Student: What is the target?

Tutor: A Mut7-C RNAse domain-containing protein from Mesoaciditogaceae, possibly just one domain of it. The site spans helices, strands and loops, mixing lysines and arginines with aromatic and aliphatic side chains.

Student: The target sequence is: MKRFLCDNTIGKLMKKLRLLGFDAQPFDEYRNNNDRILLTRSREKWQKWPGESFLIVSNNWRDQLKEVERRYSLIQEMRPFTRCVECNTLLADVKAEEVRDRIPERVFLTVKDFKICPNCKRIYWHGTHVENIMKNFEGVFDIDKFREFTKNF

The starting 93-residue minibinder is: NNPIGFSEDEAREMGDVAEKSDDFDVEADLYLDGVEYAEEQLKKAEGLTEEEREAMERMIEMMREVQNAPESQKREKFAELAQYLLDYVRRNQ

Tutor: All structures and binding effects here are computed predictions, not measurements. Each mutant is made from, and compared with, the best design so far, called the template.

Student: The binder's Gly34 grazes the target's Asn136. Does glutamate in its place leave binding unchanged?

Tutor: No, predicted binding drops sharply, and no reliable pose emerges. Perhaps this template cannot accommodate the larger, charged side chain.

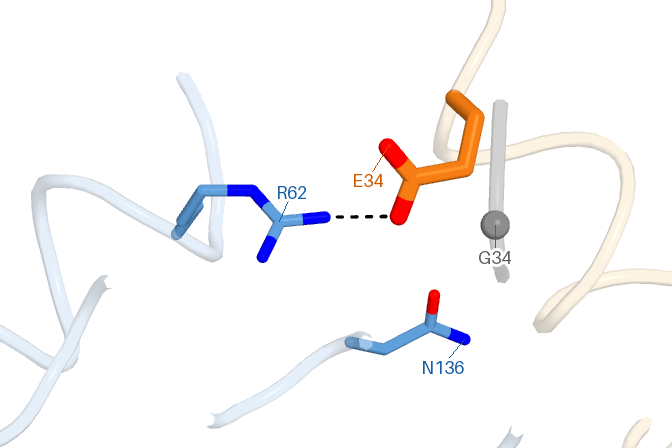
Glutamate in place of Gly34 near Arg62 and Asn136, with the old side chain gray, the new one orange and target residues blue. In every panel, a dashed line is a polar contact in that particular model; some don't hold up in repeat predictions, and the text doesn't count them.

Student: Glu36 rests against the target's Arg62. Is aspartate there an improvement or a regression?

Tutor: A large predicted regression, with the binder's placement uncertain. The charge is kept, so glutamate's reach or its greater helix preference may matter.

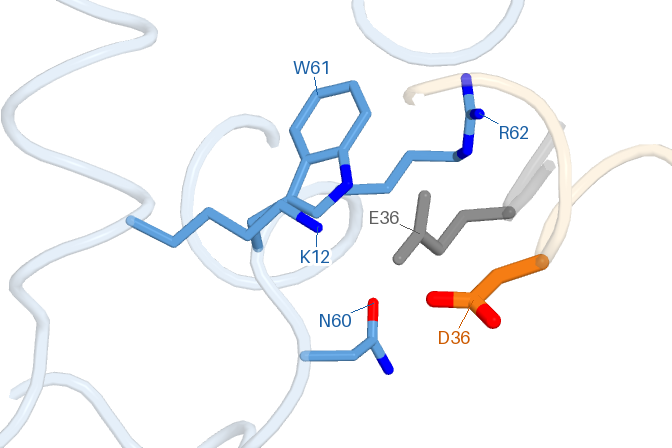
Aspartate in place of Glu36, with the target's Lys12, Trp61 and Arg62.

Student: Which way does affinity move with alanine in place of both Glu36 and Phe6, which brushes the target's Asn132?

Tutor: Steeply downward in the prediction, without a dependable pose. Losing the contact with Arg62 could contribute, but the two substitutions cannot be separated.

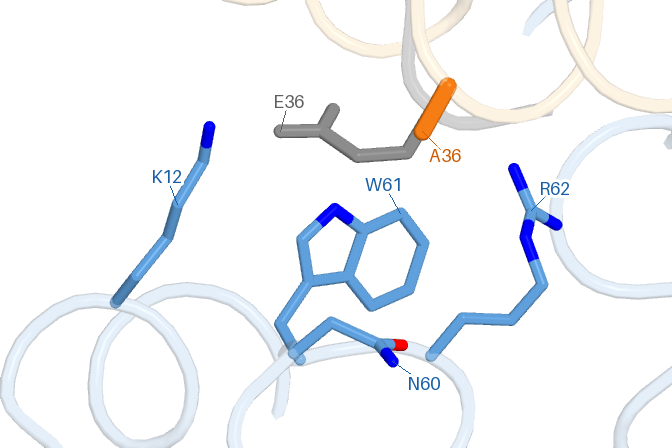
Alanine in place of Glu36, with the target's Lys12, Trp61 and Arg62.

Student: Glu40 forms a salt bridge with the target's Arg62 but also lies near its Asp63. What does tryptophan in its place do?

Tutor: It greatly lowers predicted affinity, and the pose is unresolved. The salt bridge may be worth more than relief from the neighboring negative charge.

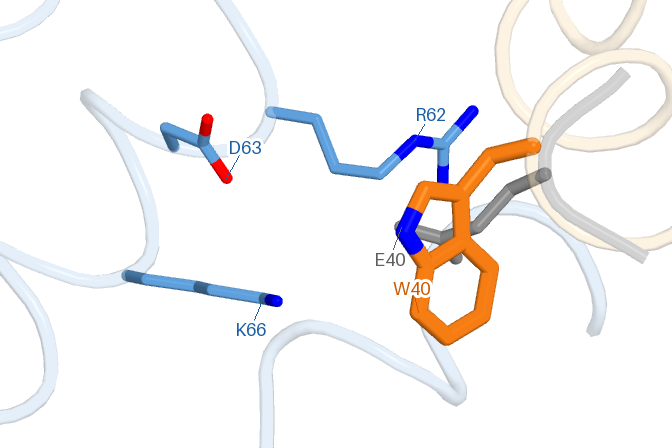
Tryptophan in place of Glu40, with the target's Arg62, Asp63 and Lys66.

Student: Leu30 packs against the target's Leu19 and Ile133, and Tyr37 against its Arg62. How does a mutant with valine at 30 and aspartate at 37 compare?

Tutor: It is predicted to fall far short, with no trustworthy pose. Both side chains shrink, so either could cost packing.

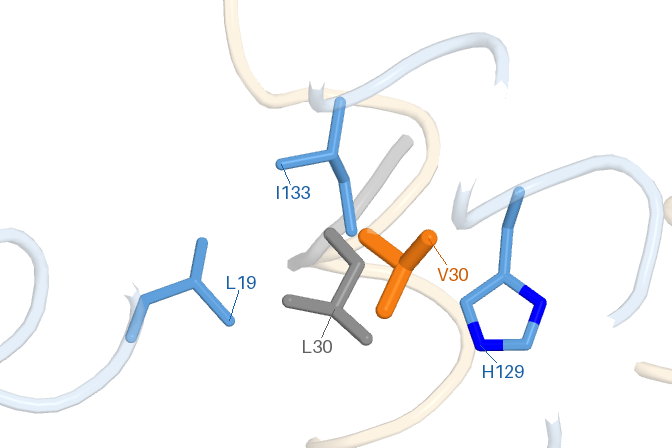
Valine in place of Leu30, laid onto the earlier design's pose, with the target's Leu19, His129 and Ile133.

Student: Say whether tyrosine in place of Glu40, the partner of the target's Arg62, raises binding.

Tutor: It doesn't; predicted binding falls heavily and the pose is again uncertain. Both aromatics fare badly, suggesting that a ring cannot stand in for this acid.

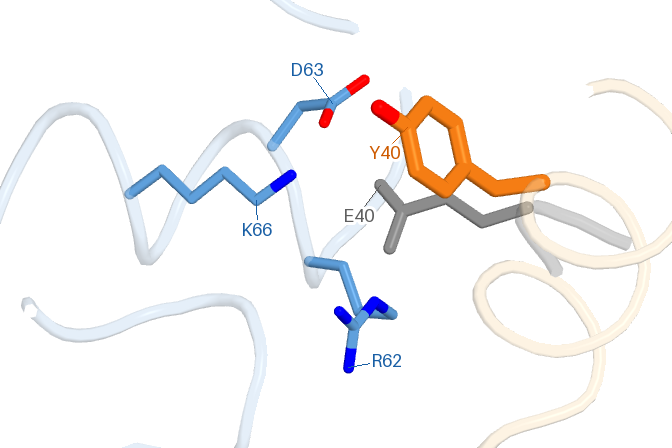
Tyrosine in place of Glu40, laid onto the earlier design's pose, with the target's Arg62, Asp63 and Lys66.

Student: Asp25 makes a salt bridge with the target's Arg122. Does tryptophan there leave binding unchanged?

Tutor: No, computed binding goes down. There is no convincing pose to inspect, but losing the charge pair is a plausible cause.

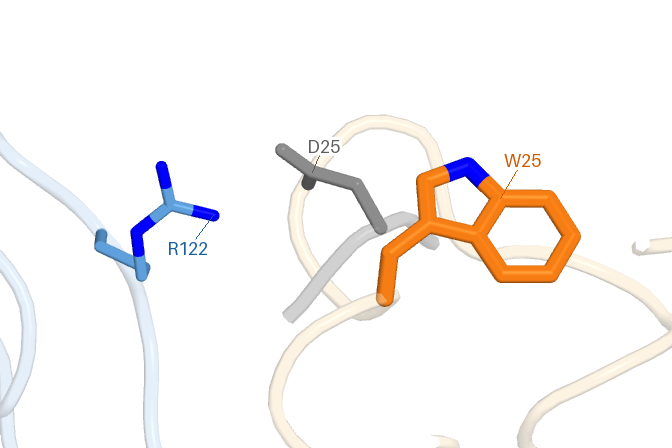
Tryptophan in place of Asp25, with the target's Arg122.

Student: Asp9 has no steady contact, Arg12 lies against the target's like-charged Arg106, and Leu30 meets its Leu19 and Ile133. Are tyrosine at 9, isoleucine at 12 and arginine at 30 together an improvement or a regression?

Tutor: A predicted regression, with no settled pose. A charge pushed into a hydrophobic patch makes Arg30 a suspect, though it is not isolated.

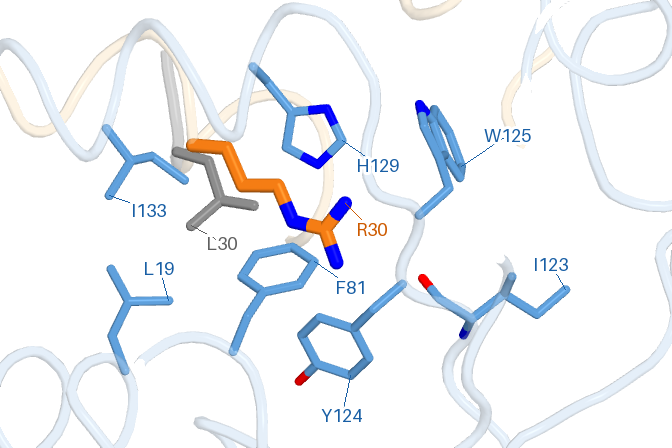
Arginine in place of Leu30, laid onto the earlier design's pose, with target residues including Leu19, Phe81 and Ile133.

Student: Arg64, in the binder's third helix, has no lasting contact with the target. Which way does affinity move with glutamine there?

Tutor: Upward, in the prediction, and this mutant becomes the template. Gln64 makes no steady contact either, although the binder's Glu13 gains a hydrogen bond to the target's His129. Shedding positive charge might suit this basic site, but the contacts offer no direct explanation.

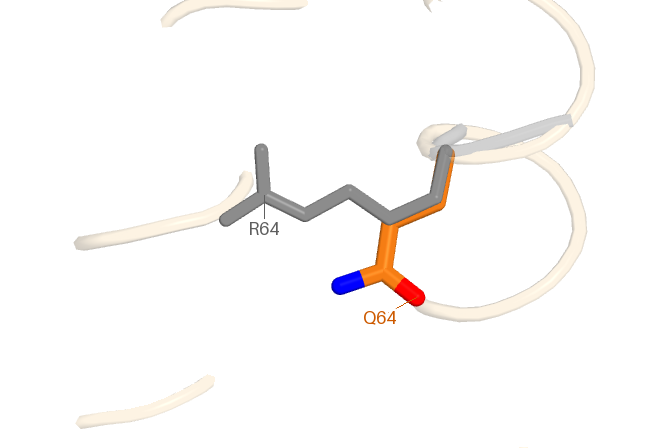
Glutamine in place of Arg64, with no target residue close enough to draw.

Student: Ser21, in a loop, lightly touches the target's Arg102 and Trp125. What does alanine in its place do?

Tutor: Nothing meaningful; predicted affinity holds steady, so the template keeps serine. Alanine skims the same residues and the target's Pro104, suggesting the hydroxyl adds little.

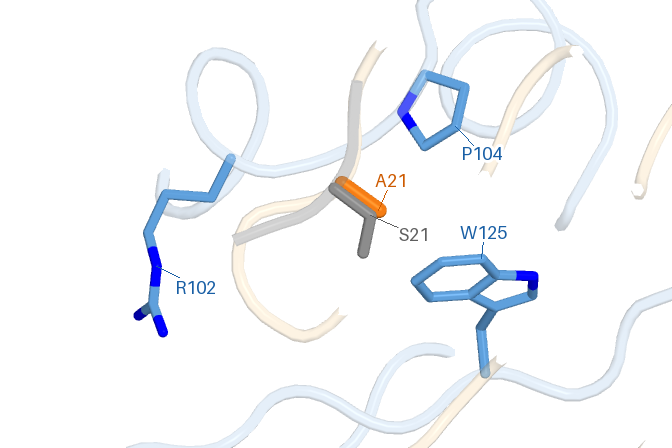
Alanine in place of Ser21, with the target's Arg102, Pro104 and Trp125.

Student: Gly5 makes a backbone hydrogen bond to the target's Lys135, Arg12 lies against its Arg106, and Lys20 grazes its Arg100, Asp101, Ile103 and Pro104. How do isoleucine at 5, methionine at 12 and glutamate at 20 compare with the template?

Tutor: Together they fall far short in the prediction, leaving the pose in doubt. Isoleucine might constrain the glycine's loop, or glutamate repel Asp101, but no single cause is established.

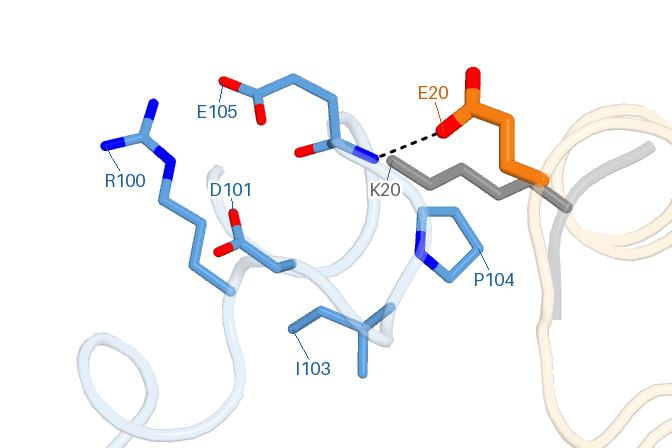
Glutamate in place of Lys20, with target residues including Arg100, Asp101 and Pro104.

Student: Asp23 pairs with the target's Arg102 and Arg122 and bonds to its Ile123 backbone. Glu27 touches the target's Trp125 and bonds to its His129, while Gly34 grazes its Asn136. Say whether serine at 23, tryptophan at 27 and glutamate at 34 raise binding.

Tutor: They do, by prediction, and all three enter the template. Ser23 gives up the salt bridges, keeps the backbone bond and meets the target's Tyr124. Trp27 nestles among the target's Phe81, Tyr124, His129, Val130 and Ile133, a largely hydrophobic patch that plausibly suits a big ring. Glu34 forms a salt bridge with the target's Arg62 and rests against Asn136. Since Glu34 alone fared badly earlier, its effect seems to depend on its surroundings, and no one substitution can take the credit.

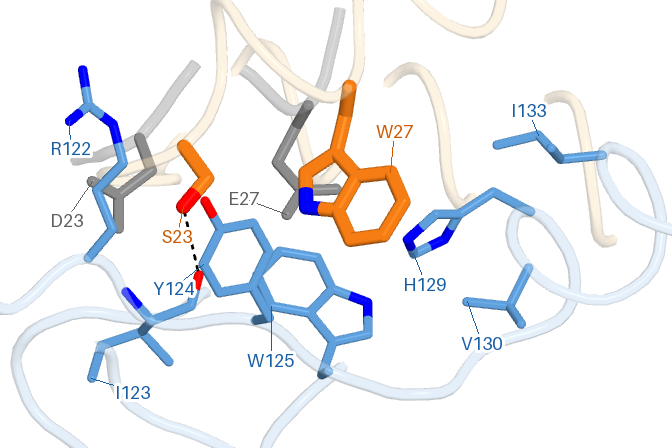
Tryptophan in place of Glu27 and serine in place of Asp23, with target residues including Ile123, Tyr124, His129 and Ile133.

Student: Ser7 has no steady contact, and Asp29 only just reaches the target's Lys15 and Lys16. Do threonine at 7 and glutamate at 29 leave binding unchanged?

Tutor: No, predicted binding goes up, and both are carried forward. Thr7 still has no steady partner, whereas Glu29 forms a salt bridge with Lys15, despite the target's nearby Glu86. The binder's Leu30 also gains packing against Lys16. Longer reach at 29 is a likely reason, though Thr7 may contribute.

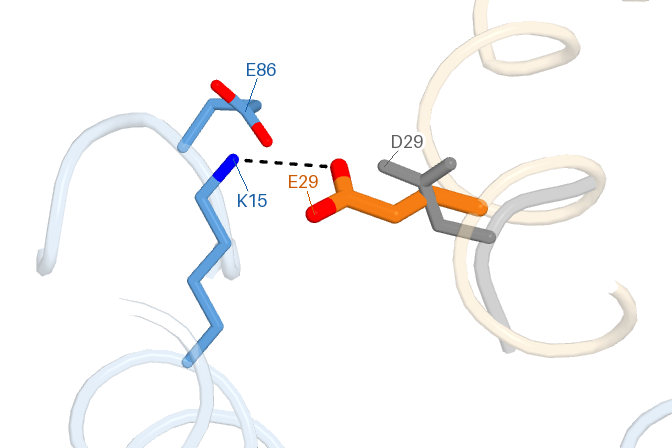
Glutamate in place of Asp29, with the target's Lys15 and Glu86.

Student: Glu13 hydrogen-bonds to the target's Trp125, Thr128 and His129 and touches its Gly127. Is methionine there an improvement or a regression?

Tutor: A predicted improvement, giving the next template. Met13 loses those bonds but packs against Trp125, Gly127 and His129. Elsewhere, the binder's Tyr31 gains a hydrogen bond to the target's Asn132, and its Glu19 meets the target's Pro104. A flexible nonpolar chain may lie against these rings without the cost of stripping water from a charge.

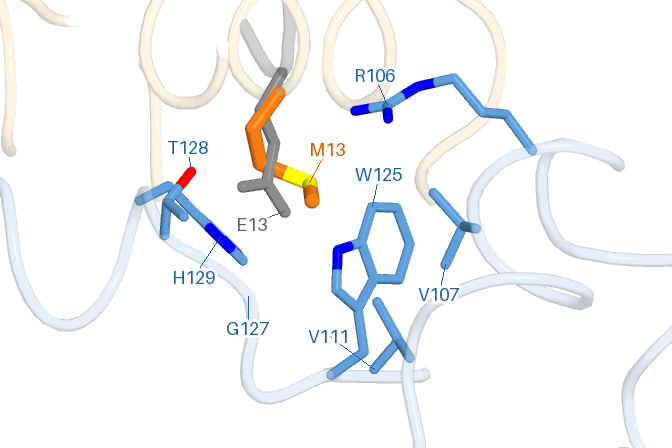
Methionine in place of Glu13, with target residues including Trp125, Gly127 and His129.

Student: Ser21 now rests against the target's Trp125. Which way does affinity move with isoleucine in its place?

Tutor: Far downward, in the prediction. Ile21 has no steady contact, and the binder's first helix loses its hydrogen bond to the target's Thr128, its salt bridge to Lys135 and Val17's packing against His129. Since alanine was tolerated, branched bulk may be what shifts the fit.

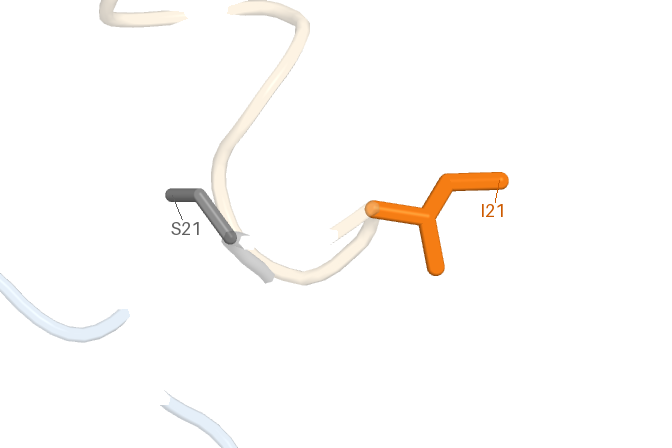
Isoleucine in place of Ser21, with the old binder laid onto the new pose and no target residue close enough to draw.

Student: Phe6 packs against the target's Asn132, and Leu30 against its Lys16, Leu19 and Ile133. What do lysine at 6 and valine at 30 do?

Tutor: They lower predicted affinity. Lys6 hydrogen-bonds to Asn132, but the binder's Tyr31 loses its hold there. Val30 keeps Leu19 and Ile133 but misses Lys16, and the binder's Trp27 parts from the target's Val130. Valine may underfill the space, although Lys6 could share the blame.

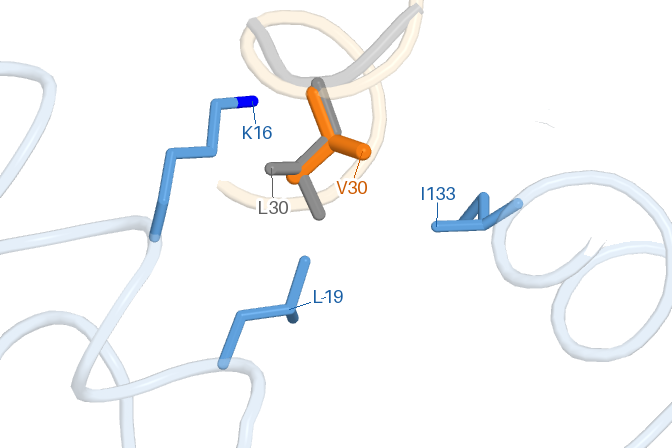
Valine in place of Leu30, with the target's Lys16, Leu19 and Ile133.

Student: Which design is best overall?

Tutor: The template carrying Thr7, Met13, Ser23, Trp27, Glu29, Glu34 and Gln64. It is predicted to bind far better than the start, with a confidently modelled interface.

Its sequence is: NNPIGFTEDEARMMGDVAEKSDSFDVWAELYLDEVEYAEEQLKKAEGLTEEEREAMERMIEMMQEVQNAPESQKREKFAELAQYLLDYVRRNQ

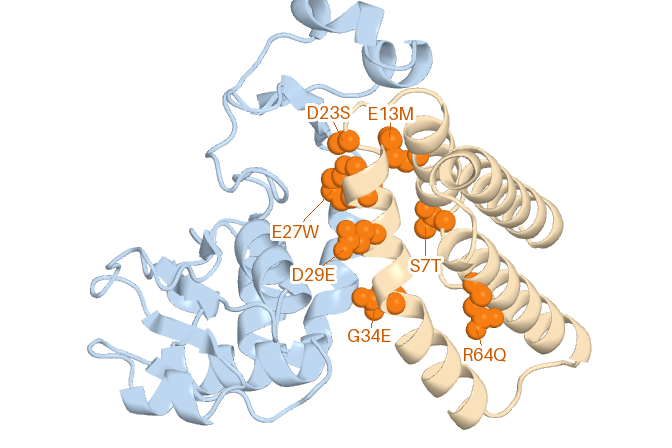
The final complex, target pale blue and binder pale orange, with side chains that differ from the start as orange spheres.

Student: What does this target want from a binder?

Tutor: The predictions favor a nonpolar center ringed by acids. In the center, they favor methionine at 13 against the target's Trp125 and His129, a large aromatic at 27 among its Phe81, Tyr124 and Val130, and leucine at 30 against its Leu19 and Ile133, with the binder's Tyr31 alongside.

Around this, the binder's Asp16, Asp22, Asp25, Glu29, Asp33 and Glu34 pair with target lysines and arginines. Support for Trp27, Glu29 and Glu34 comes only from combined substitutions, and Glu34 was unfavorable alone. The predictions also favor glutamate at 36 and 40, though neither has a steady contact in the final model, a small residue at 21, and glutamine over arginine at 64.

They argue against aromatics at 25 or 40, aspartate at 36, branched bulk at 21 and, less certainly, valine or arginine at 30.